Target, adenylate kinase from Actinomycetes: MNRVAVVGSGGSGKSHVARELGRLLQAPVTHLDAVYFDDEWNTLPPEKFEAAQRELVSEPSWVIDGNYNSSLHVRLEACDTVVIMDVSTPAALWGILSRQVRHGAGQHQQGVYNRIHWGVVRYVATYRRKMRPQVLAKISQYGTGKQVMFLNSRAQTKRWLQQLAANR

Starting antibody Fv, numbered sequentially along each chain: VH: QVQLVQSGAEVKKPGSSVKVSCKASGYTFANYPLHWVRQAPGQGLEWMGIIQIDNYGPYYNQRFKGRVTITADESTSTAYMELSSLRSEDTAVYYCARQGDGGSDIDYWGQGTLVTVSS VL: DIVMTQTPLSLSVTPGQPASISCRSSQSELYKDKNPSVHWYLQKPGQSPQLLIYKTSNRASGVPDRFSGSGSGTDFTLKISRVEAEDVGVYYCMQFVDLVATFGQGTKLEIK

A model of the two together, with the target as the first chain:
Amino acid sequence: MNRVAVVGSGGSGKSHVARELGRLLQAPVTHLDAVYFDDEWNTLPPEKFEAAQRELVSEPSWVIDGNYNSSLHVRLEACDTVVIMDVSTPAALWGILSRQVRHGAGQHQQGVYNRIHWGVVRYVATYRRKMRPQVLAKISQYGTGKQVMFLNSRAQTKRWLQQLAANR
Amino acid sequence: QVQLVQSGAEVKKPGSSVKVSCKASGYTFANYPLHWVRQAPGQGLEWMGIIQIDNYGPYYNQRFKGRVTITADESTSTAYMELSSLRSEDTAVYYCARQGDGGSDIDYWGQGTLVTVSS
Amino acid sequence: DIVMTQTPLSLSVTPGQPASISCRSSQSELYKDKNPSVHWYLQKPGQSPQLLIYKTSNRASGVPDRFSGSGSGTDFTLKISRVEAEDVGVYYCMQFVDLVATFGQGTKLEIK
């Protein structure tokens, strides 16, 4: 396990898992939200966002956290492992709320992200029905022969990370 | 070429809901966030919310206090804005608009949809 | 939340004369480590808004070179070197920060 793509709904814990994997594997961690927005709040054009990912995945080891389904094929072609944060909708919503409480800085996280609305609830609630099959289809198309890991709960995630740490 | 084509004008009673559609063409729908902006008669532009189709989901202007729901259907390249508990002050032209290649601008606008709320 | 303040709110100009519209962002009071761009829109009578200037100083495609934008920090300016009859309408500045778009109040440009 040297090149890991981490995907899942907001509030599923993917950023936490990515940071822990980076620490355990001693691999650079990239959160795609930090690549997508520059210091002036500009989003990268689609071509430049894909090119930035192609540079990131060219390294011998990496952990990349983010969905961005339109460019997911870049990470899937280059990874050895895909981690799918497949937690339940109540757990994902709890994760969003808990992140708001624990993180006091960062205008993006404090401002817009911290405001839970029906649209956010609906997006999170439908991830398993609408977005999950699209991600699995891309894994089937671009990720043949890759290790696929489903993490369905925070307890399973913690045990898995502890097991990885013990086997090092 | 980029086009955003909105559904037709609607007349609604107070307390009801309206759902405006915005069909996109000429670009890869999932790659560009979509904004919803309204303009009451004789007034300025009021931002209602944004949807980032392939990652963040919708984010809303808090002034609407949860009355706005923004959704998208990638299979039809169509975005939707639903405004509930309509009031007479919700009478406005509603625009969908695409976030541009500049990264923070809005470069293409729909034609607008007039929603009239009257008893 | 960011507030975008435009001045003046109304402008009456003789054809061929210059015009200048100012836009001030409250952003530096809230987000002092960032320098977000400002974008300018023209809404001609009876039309949808259209992009005029993006990222403070870049003209959108098809926009005449008599339009120019400048500024940095919290203070931004749109200039029209020679106003023409087709320039009538309402001008809006906008800033996009942390997934929120904020428009100014608008500046109505009229011909004397």

All the structures and effects on binding described here come from a structure prediction model, and none has been measured in a laboratory.

Q: With the starting design as the baseline, what does heavy-chain D54N in CDR-H2 do?

A: The change is expected to hurt. Heavy-chain Asp54 lies against target Tyr68, shares a backbone hydrogen bond with it, and also hydrogen-bonds to target Ser70. Asparagine keeps the shape but removes the charge and turns a hydrogen-bond acceptor into a donor, which may suit this target loop less well. The variant cannot be placed reliably on the target, so its own contacts are unknown. Asp54 stays.

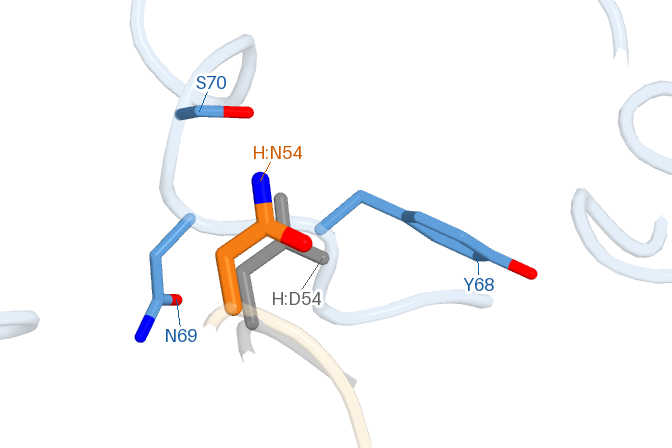
Heavy-chain D54N is laid onto the baseline pose beside target Tyr68, Asn69 and Ser70, with the old side chain gray, the new one orange and the target's residues blue. The close-ups each come from a single predicted structure, whose polar contacts are dashed; the text goes by what most predictions agree on, which may be fewer bonds.

Q: How does heavy-chain Y56I, in the same loop, fare?

A: It gives a poorer predicted binder and is set aside. Heavy-chain Tyr56 has no consistent contact with the target in the baseline, and the variant's binding position is uncertain. A flat aromatic ring gives way to a smaller, branched side chain, but the contacts do not explain why that matters.

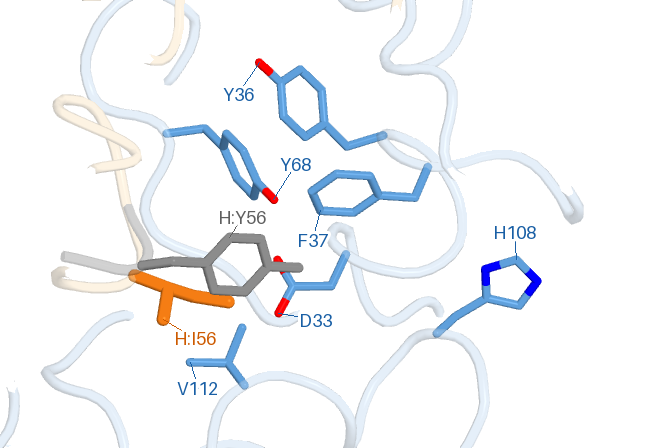
Heavy-chain Y56I is shown with target Asp33, Tyr36, Phe37 and Tyr68.

Q: What happens when heavy-chain N31F, Y56K and Y59F are made together?

A: The variant underperforms in silico, so the baseline stands. In CDR-H1, Asn31 touches target Pro46 and hydrogen-bonds to target Ser70, a bond that a phenylalanine side chain cannot make. In CDR-H2, Tyr59 rests on target Tyr113 and loses its hydroxyl, while position 56, which has no regular partner, gains a positive charge. With no dependable model of the new complex, the loss cannot be assigned to any one change.

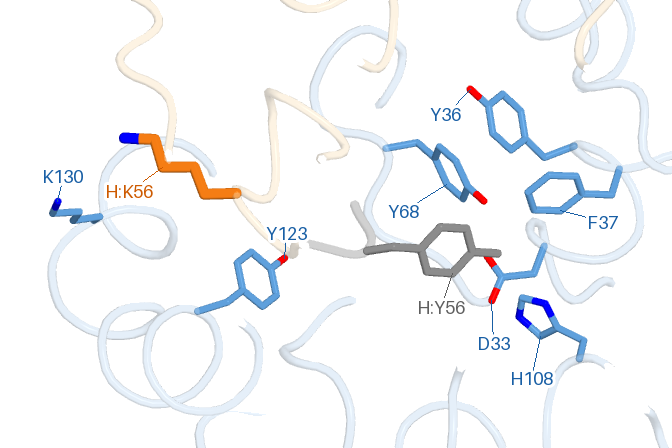
Heavy-chain Y56K is overlaid on the baseline pose among target residues including Tyr36, Phe37, Tyr68 and Tyr123.

Q: What is the effect of light-chain L99P in CDR-L3?

A: This variant is predicted to bind more weakly. Light-chain Leu99 makes a hydrophobic contact with target Phe37. Proline is shorter and constrains the backbone, so it may give up that contact or bend the loop, though the modelled complex is too uncertain to tell. Leu99 is kept.

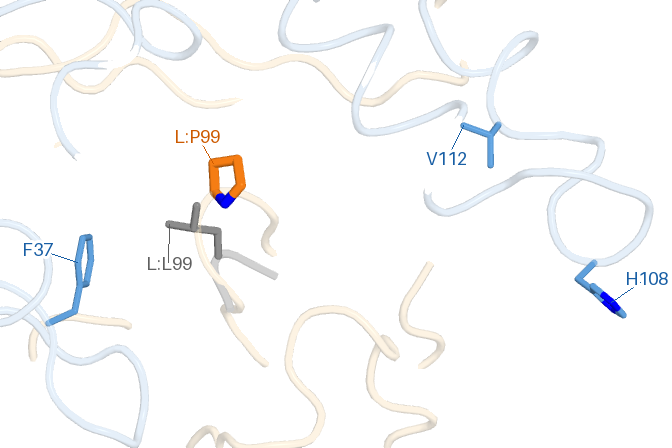
Light-chain L99P appears with target Phe37, His108 and Val112.

Q: In CDR-H3, how does heavy-chain G103L compare with the baseline?

A: It is inferior by the score and is dropped. Heavy-chain Gly103 hydrogen-bonds to target Thr43, backbone to backbone. Such a close approach may depend on glycine's small size and flexibility, both of which leucine lacks. No convincing pose emerges for the variant.

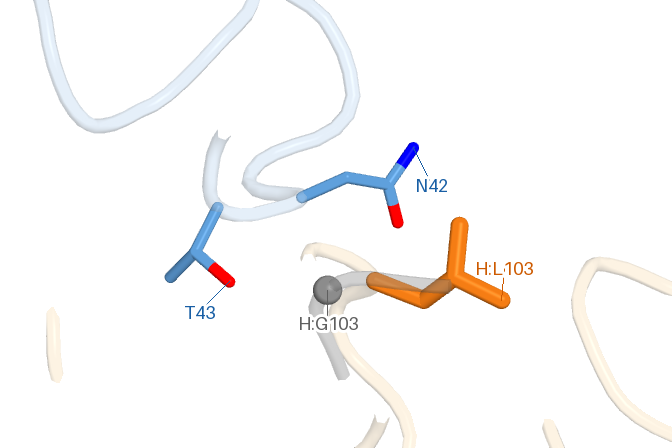
Heavy-chain G103L is drawn next to target Asn42 and Thr43.

Q: What does light-chain P36R do in CDR-L1?

A: It is expected to hurt. Light-chain Pro36 sits against target Trp41, the kind of ring-on-ring pairing that proline often forms with aromatic residues. A long, charged arginine probably fits that spot less neatly, although its contacts cannot be established from the prediction. Pro36 remains.

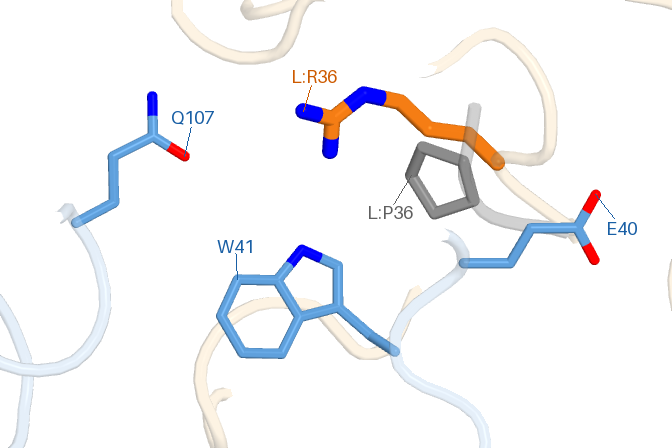
Light-chain P36R is placed on the baseline pose with target Glu40, Trp41 and Gln107.

Q: Back in CDR-H2, what about heavy-chain Y59L?

A: The result is a poorer predicted binder, and the baseline is unchanged. Heavy-chain Tyr59 meets target Tyr113, whereas the leucine variant has no well-defined place on the target. Leucine is still hydrophobic, but it may be a poor substitute for tyrosine's broad ring and hydroxyl.

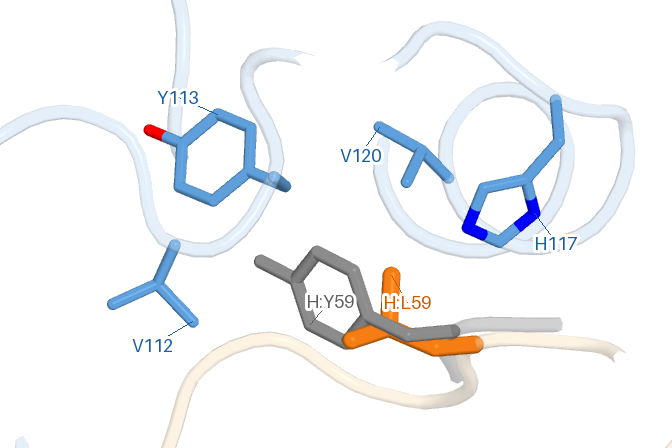
Heavy-chain Y59L is shown with target Val112, Tyr113, His117 and Val120.

Q: What follows from adding a methyl group to CDR-H3 with heavy-chain G100A?

A: The variant is predicted to bind more tightly and becomes the baseline. Heavy-chain Gly100 has no lasting target contact, while Ala100 hydrogen-bonds through its backbone to target Thr43. The antibody also shifts on the target. Heavy-chain Asn31 gains a backbone hydrogen bond to target Tyr36, heavy-chain Pro33 settles against target Tyr36 and Thr43, and heavy-chain Ser104 loses its contacts with target Asn42. Since the new bond at position 100 uses the backbone, alanine may act by steadying the loop's shape.

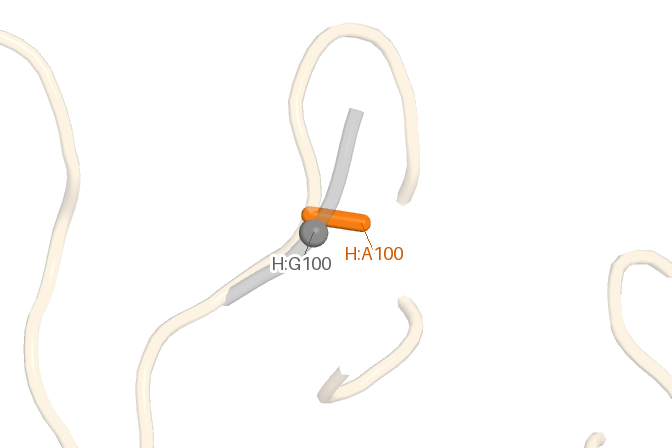
Heavy-chain G100A is shown with the old binder laid onto the new pose and no target residue near enough to draw.

Q: With Ala100 in place, how does heavy-chain G103D fare?

A: It is far inferior by the score, and Gly103 stays. The baseline still has the backbone pairing between heavy-chain Gly103 and target Thr43, while the variant yields no trustworthy complex. Both a hydrophobic and an acidic replacement do worse here, which suggests that the trouble lies in having a side chain at all.

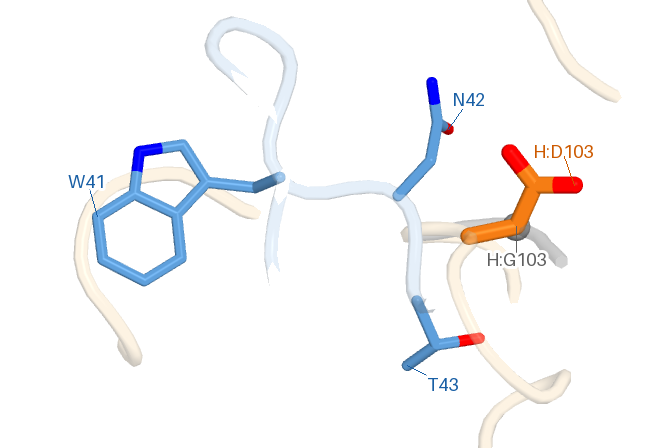
Heavy-chain G103D is overlaid on the baseline pose near target Trp41, Asn42 and Thr43.

Q: What does light-chain K55Y do in CDR-L2?

A: It is expected to hurt a great deal and is not kept. Light-chain Lys55 only grazes target Asn42, and the variant's placement is unresolved. The lost charge or the bulk of the ring could matter, but so slight a contact does not account for so large an effect.

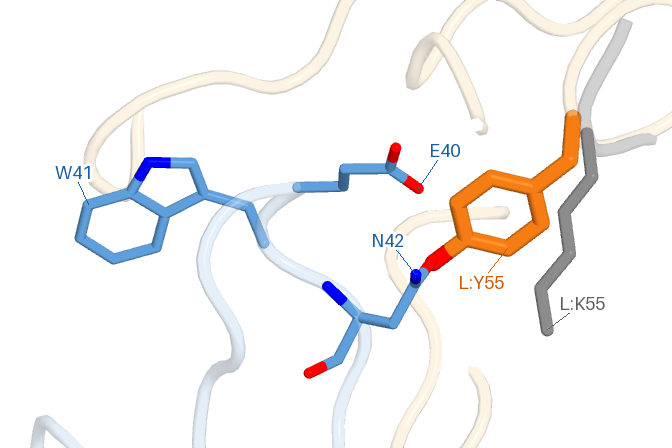
Light-chain K55Y is laid onto the baseline pose with target Glu40, Trp41 and Asn42.

Q: How does heavy-chain N31H in CDR-H1 compare?

A: It outperforms the baseline in silico and is carried forward with Ala100. Like asparagine, heavy-chain His31 makes a backbone hydrogen bond to target Tyr36 and touches target Pro46, but the hydrogen bond to target Ser70 is gone. That bond therefore seems dispensable. The flat, polar imidazole ring may fit better against the proline, though no new contact appears to confirm this.

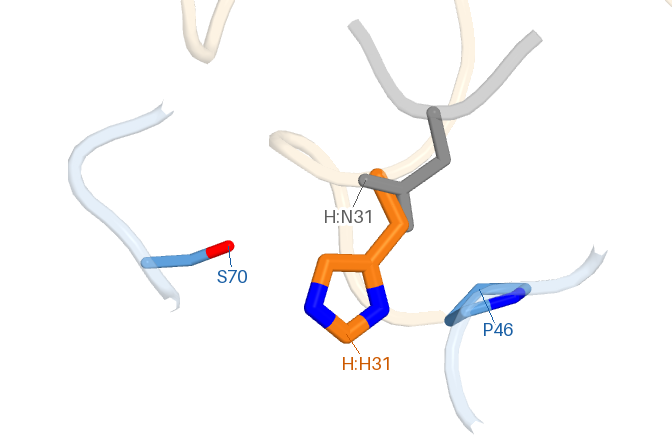
Heavy-chain N31H is drawn with target Pro46 and Ser70.

Q: What comes of combining heavy-chain Y56F in CDR-H2 with Q99R and A100S in CDR-H3?

A: The variant is predicted to bind far more weakly, and none of its changes is kept. In the current baseline, heavy-chain Tyr56 lies against target Thr126 and Met131, and Phe56 trades the threonine for target Tyr127. Heavy-chain Gln99 touches target Thr43, whereas Arg99 hydrogen-bonds to target Tyr36 and leans on Phe37. Heavy-chain Ser100 only brushes target Thr43, without the backbone bond that alanine makes.

Elsewhere, heavy-chain His31 and Pro33 lose their contacts with target Tyr36, and heavy-chain Gln52 comes off target Phe37. Arginine may be displacing its neighbours from this aromatic patch while the hold on Thr43 loosens, but the changes are not tested separately.

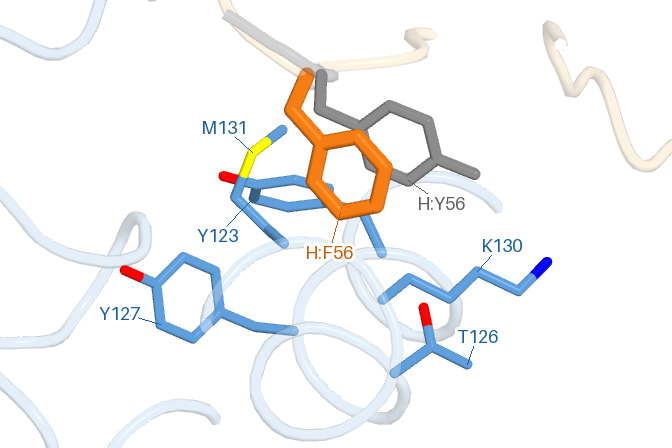
Heavy-chain Y56F is shown among target Tyr123, Thr126, Tyr127, Lys130 and Met131.

Q: What does heavy-chain D54N do now that the baseline carries His31 and Ala100?

A: It gives a far poorer predicted binder, so Asp54 stays. The aspartate rests on target Tyr68 and Ser70 and hydrogen-bonds to the backbone of target Asn69 and Ser70, as well as to the serine side chain. Asn54 keeps those bonds and adds a backbone bond with Tyr68, but no longer sits snugly against Ser70. Light-chain Lys34 also loses its packing against target Asp39.

These differences look small beside the outcome. A plausible reading, which fits both tests of D54N, is that a charged carboxylate accepts stronger hydrogen bonds from this loop than a neutral amide does.

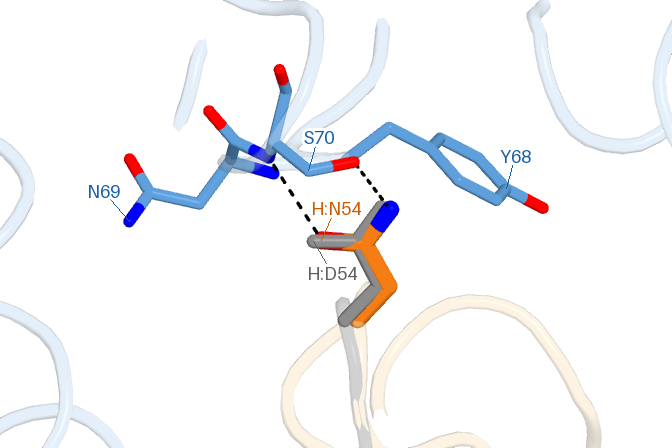
Heavy-chain D54N appears beside target Tyr68, Asn69 and Ser70.

Q: And the same substitution in CDR-L3, light-chain D98N?

A: It is about level with the baseline by the score, and Asp98 is retained. Light-chain Asp98 makes only glancing contact with target Trp41, and Asn98 lies against it more fully without a clear predicted benefit. The negative charge seems to matter little at this position.

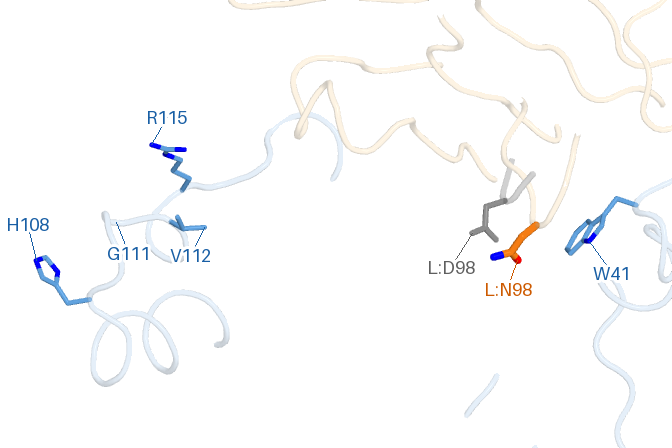
Light-chain D98N is drawn with target Trp41, His108, Gly111, Val112 and Arg115.

Q: What happens when CDR-H2 takes heavy-chain Q52I, Y56F and G57Q together?

A: The variant is a better predicted binder and becomes the baseline. Heavy-chain Gln52 touches target Phe37 and hydrogen-bonds to Tyr68, whereas the nonpolar Ile52 nestles among the rings of target Tyr36, Phe37 and Tyr68. Heavy-chain Phe56 keeps the tyrosine's contacts with target Thr126 and Met131, adds Tyr123 and Tyr127, and makes a backbone hydrogen bond to Tyr123. Heavy-chain Gln57 also hydrogen-bonds to target Tyr123, where glycine has no stable partner.

Heavy-chain Thr69 in the framework now reaches target Gly119, while target Thr43 loses its packing with heavy-chain Gln99 and a hydrogen bond from heavy-chain Gly103. Fuller coverage of the aromatic patches probably outweighs those losses. No single change can take the credit, and Y56F also occurs in a combination that fares much worse.

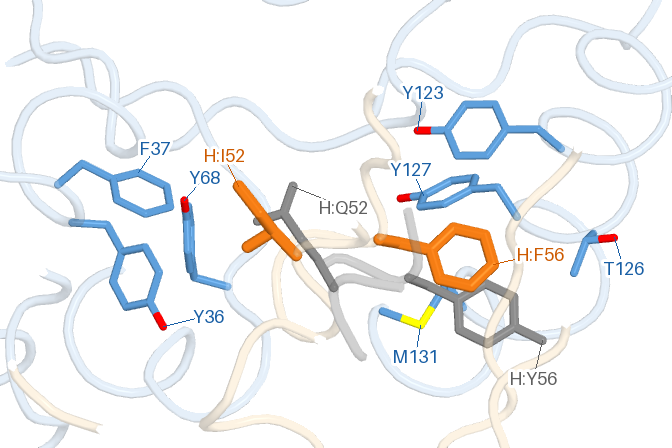
Heavy-chain Y56F and Q52I are shown with target Tyr36, Phe37, Tyr68, Tyr123, Thr126, Tyr127 and Met131.

Q: How do heavy-chain G102R and S104R in CDR-H3 fare alongside light-chain L99Q?

A: The variant underperforms in silico by a wide margin and is set aside. In the baseline, heavy-chain Gly102 and Ser104 make backbone hydrogen bonds to target Thr43 and Asn42, respectively. Arg102 pairs with the backbone of Thr43 and touches target Pro45, but Arg104 finds no lasting partner. Light-chain Gln99 keeps leucine's contact with target Trp41 and loses the one with Phe37.

Heavy-chain Ile50 and Tyr59 gain contact with target Trp41, as does heavy-chain Thr71 with target Thr126. However, heavy-chain Ala100 and Gly103 lose their backbone bonds to target Thr43, and heavy-chain Pro33 leaves target Tyr36. The bulky arginines may distort CDR-H3, and glutamine may be too polar for its aromatic neighbours, but their separate effects are unknown.

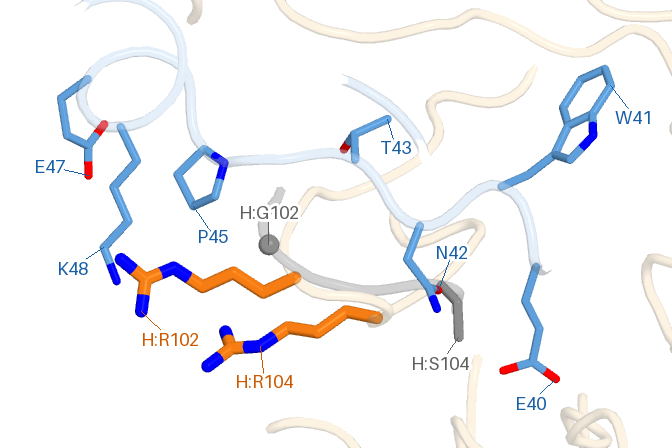
Heavy-chain G102R and S104R are drawn with target residues including Trp41, Asn42, Thr43 and Pro45.

The best design of the series carries heavy-chain N31H, Q52I, Y56F, G57Q and G100A. It is a far better predicted binder than the starting design, and its interface is modelled with confidence.

Final sequence: VH: QVQLVQSGAEVKKPGSSVKVSCKASGYTFAHYPLHWVRQAPGQGLEWMGIIIIDNFQPYYNQRFKGRVTITADESTSTAYMELSSLRSEDTAVYYCARQADGGSDIDYWGQGTLVTVSS VL: DIVMTQTPLSLSVTPGQPASISCRSSQSELYKDKNPSVHWYLQKPGQSPQLLIYKTSNRASGVPDRFSGSGSGTDFTLKISRVEAEDVGVYYCMQFVDLVATFGQGTKLEIK

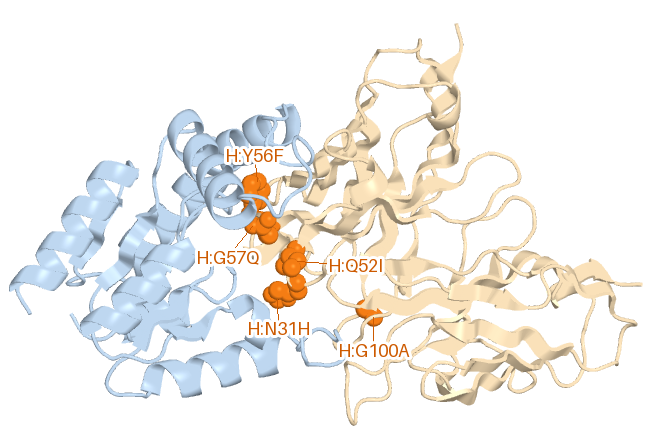
The whole final complex is shown with the target pale blue, the binder pale orange and the side chains that differ from the start as orange spheres.

Against this target, the predictions favor a CDR-H2 that combines hydrophobic packing with specific polar contacts. Heavy-chain Asp54 suits the target loop from Tyr68 to Ser70, where even asparagine is a poor substitute, and heavy-chain Asn55 and Tyr59 hydrogen-bond to target Asp33. An aliphatic Ile52, an aromatic Phe56 and a polar Gln57 in the heavy chain are favored as a set, covering the target's patches around Phe37 and Tyr123. In CDR-H1, histidine is preferred to asparagine at position 31, against target Pro46.

In CDR-H3, the predictions favor small residues, especially Ala100 and Gly103, whose backbones meet target Thr43. Light-chain Phe96 and Leu99 supply hydrophobic side chains for target Phe37 and Trp41. Modelled salt bridges, not probed by any variant, join heavy-chain Asp73 to target Lys130, heavy-chain Glu82 to target Arg122, and light-chain Lys34 to target Asp39.

The predictions argue against neutralizing heavy-chain Asp54, putting bulky or charged side chains in place of the small CDR-H3 residues, swapping the rings at heavy-chain positions 56 and 59 for aliphatic groups, and making light-chain P36R, K55Y or L99P.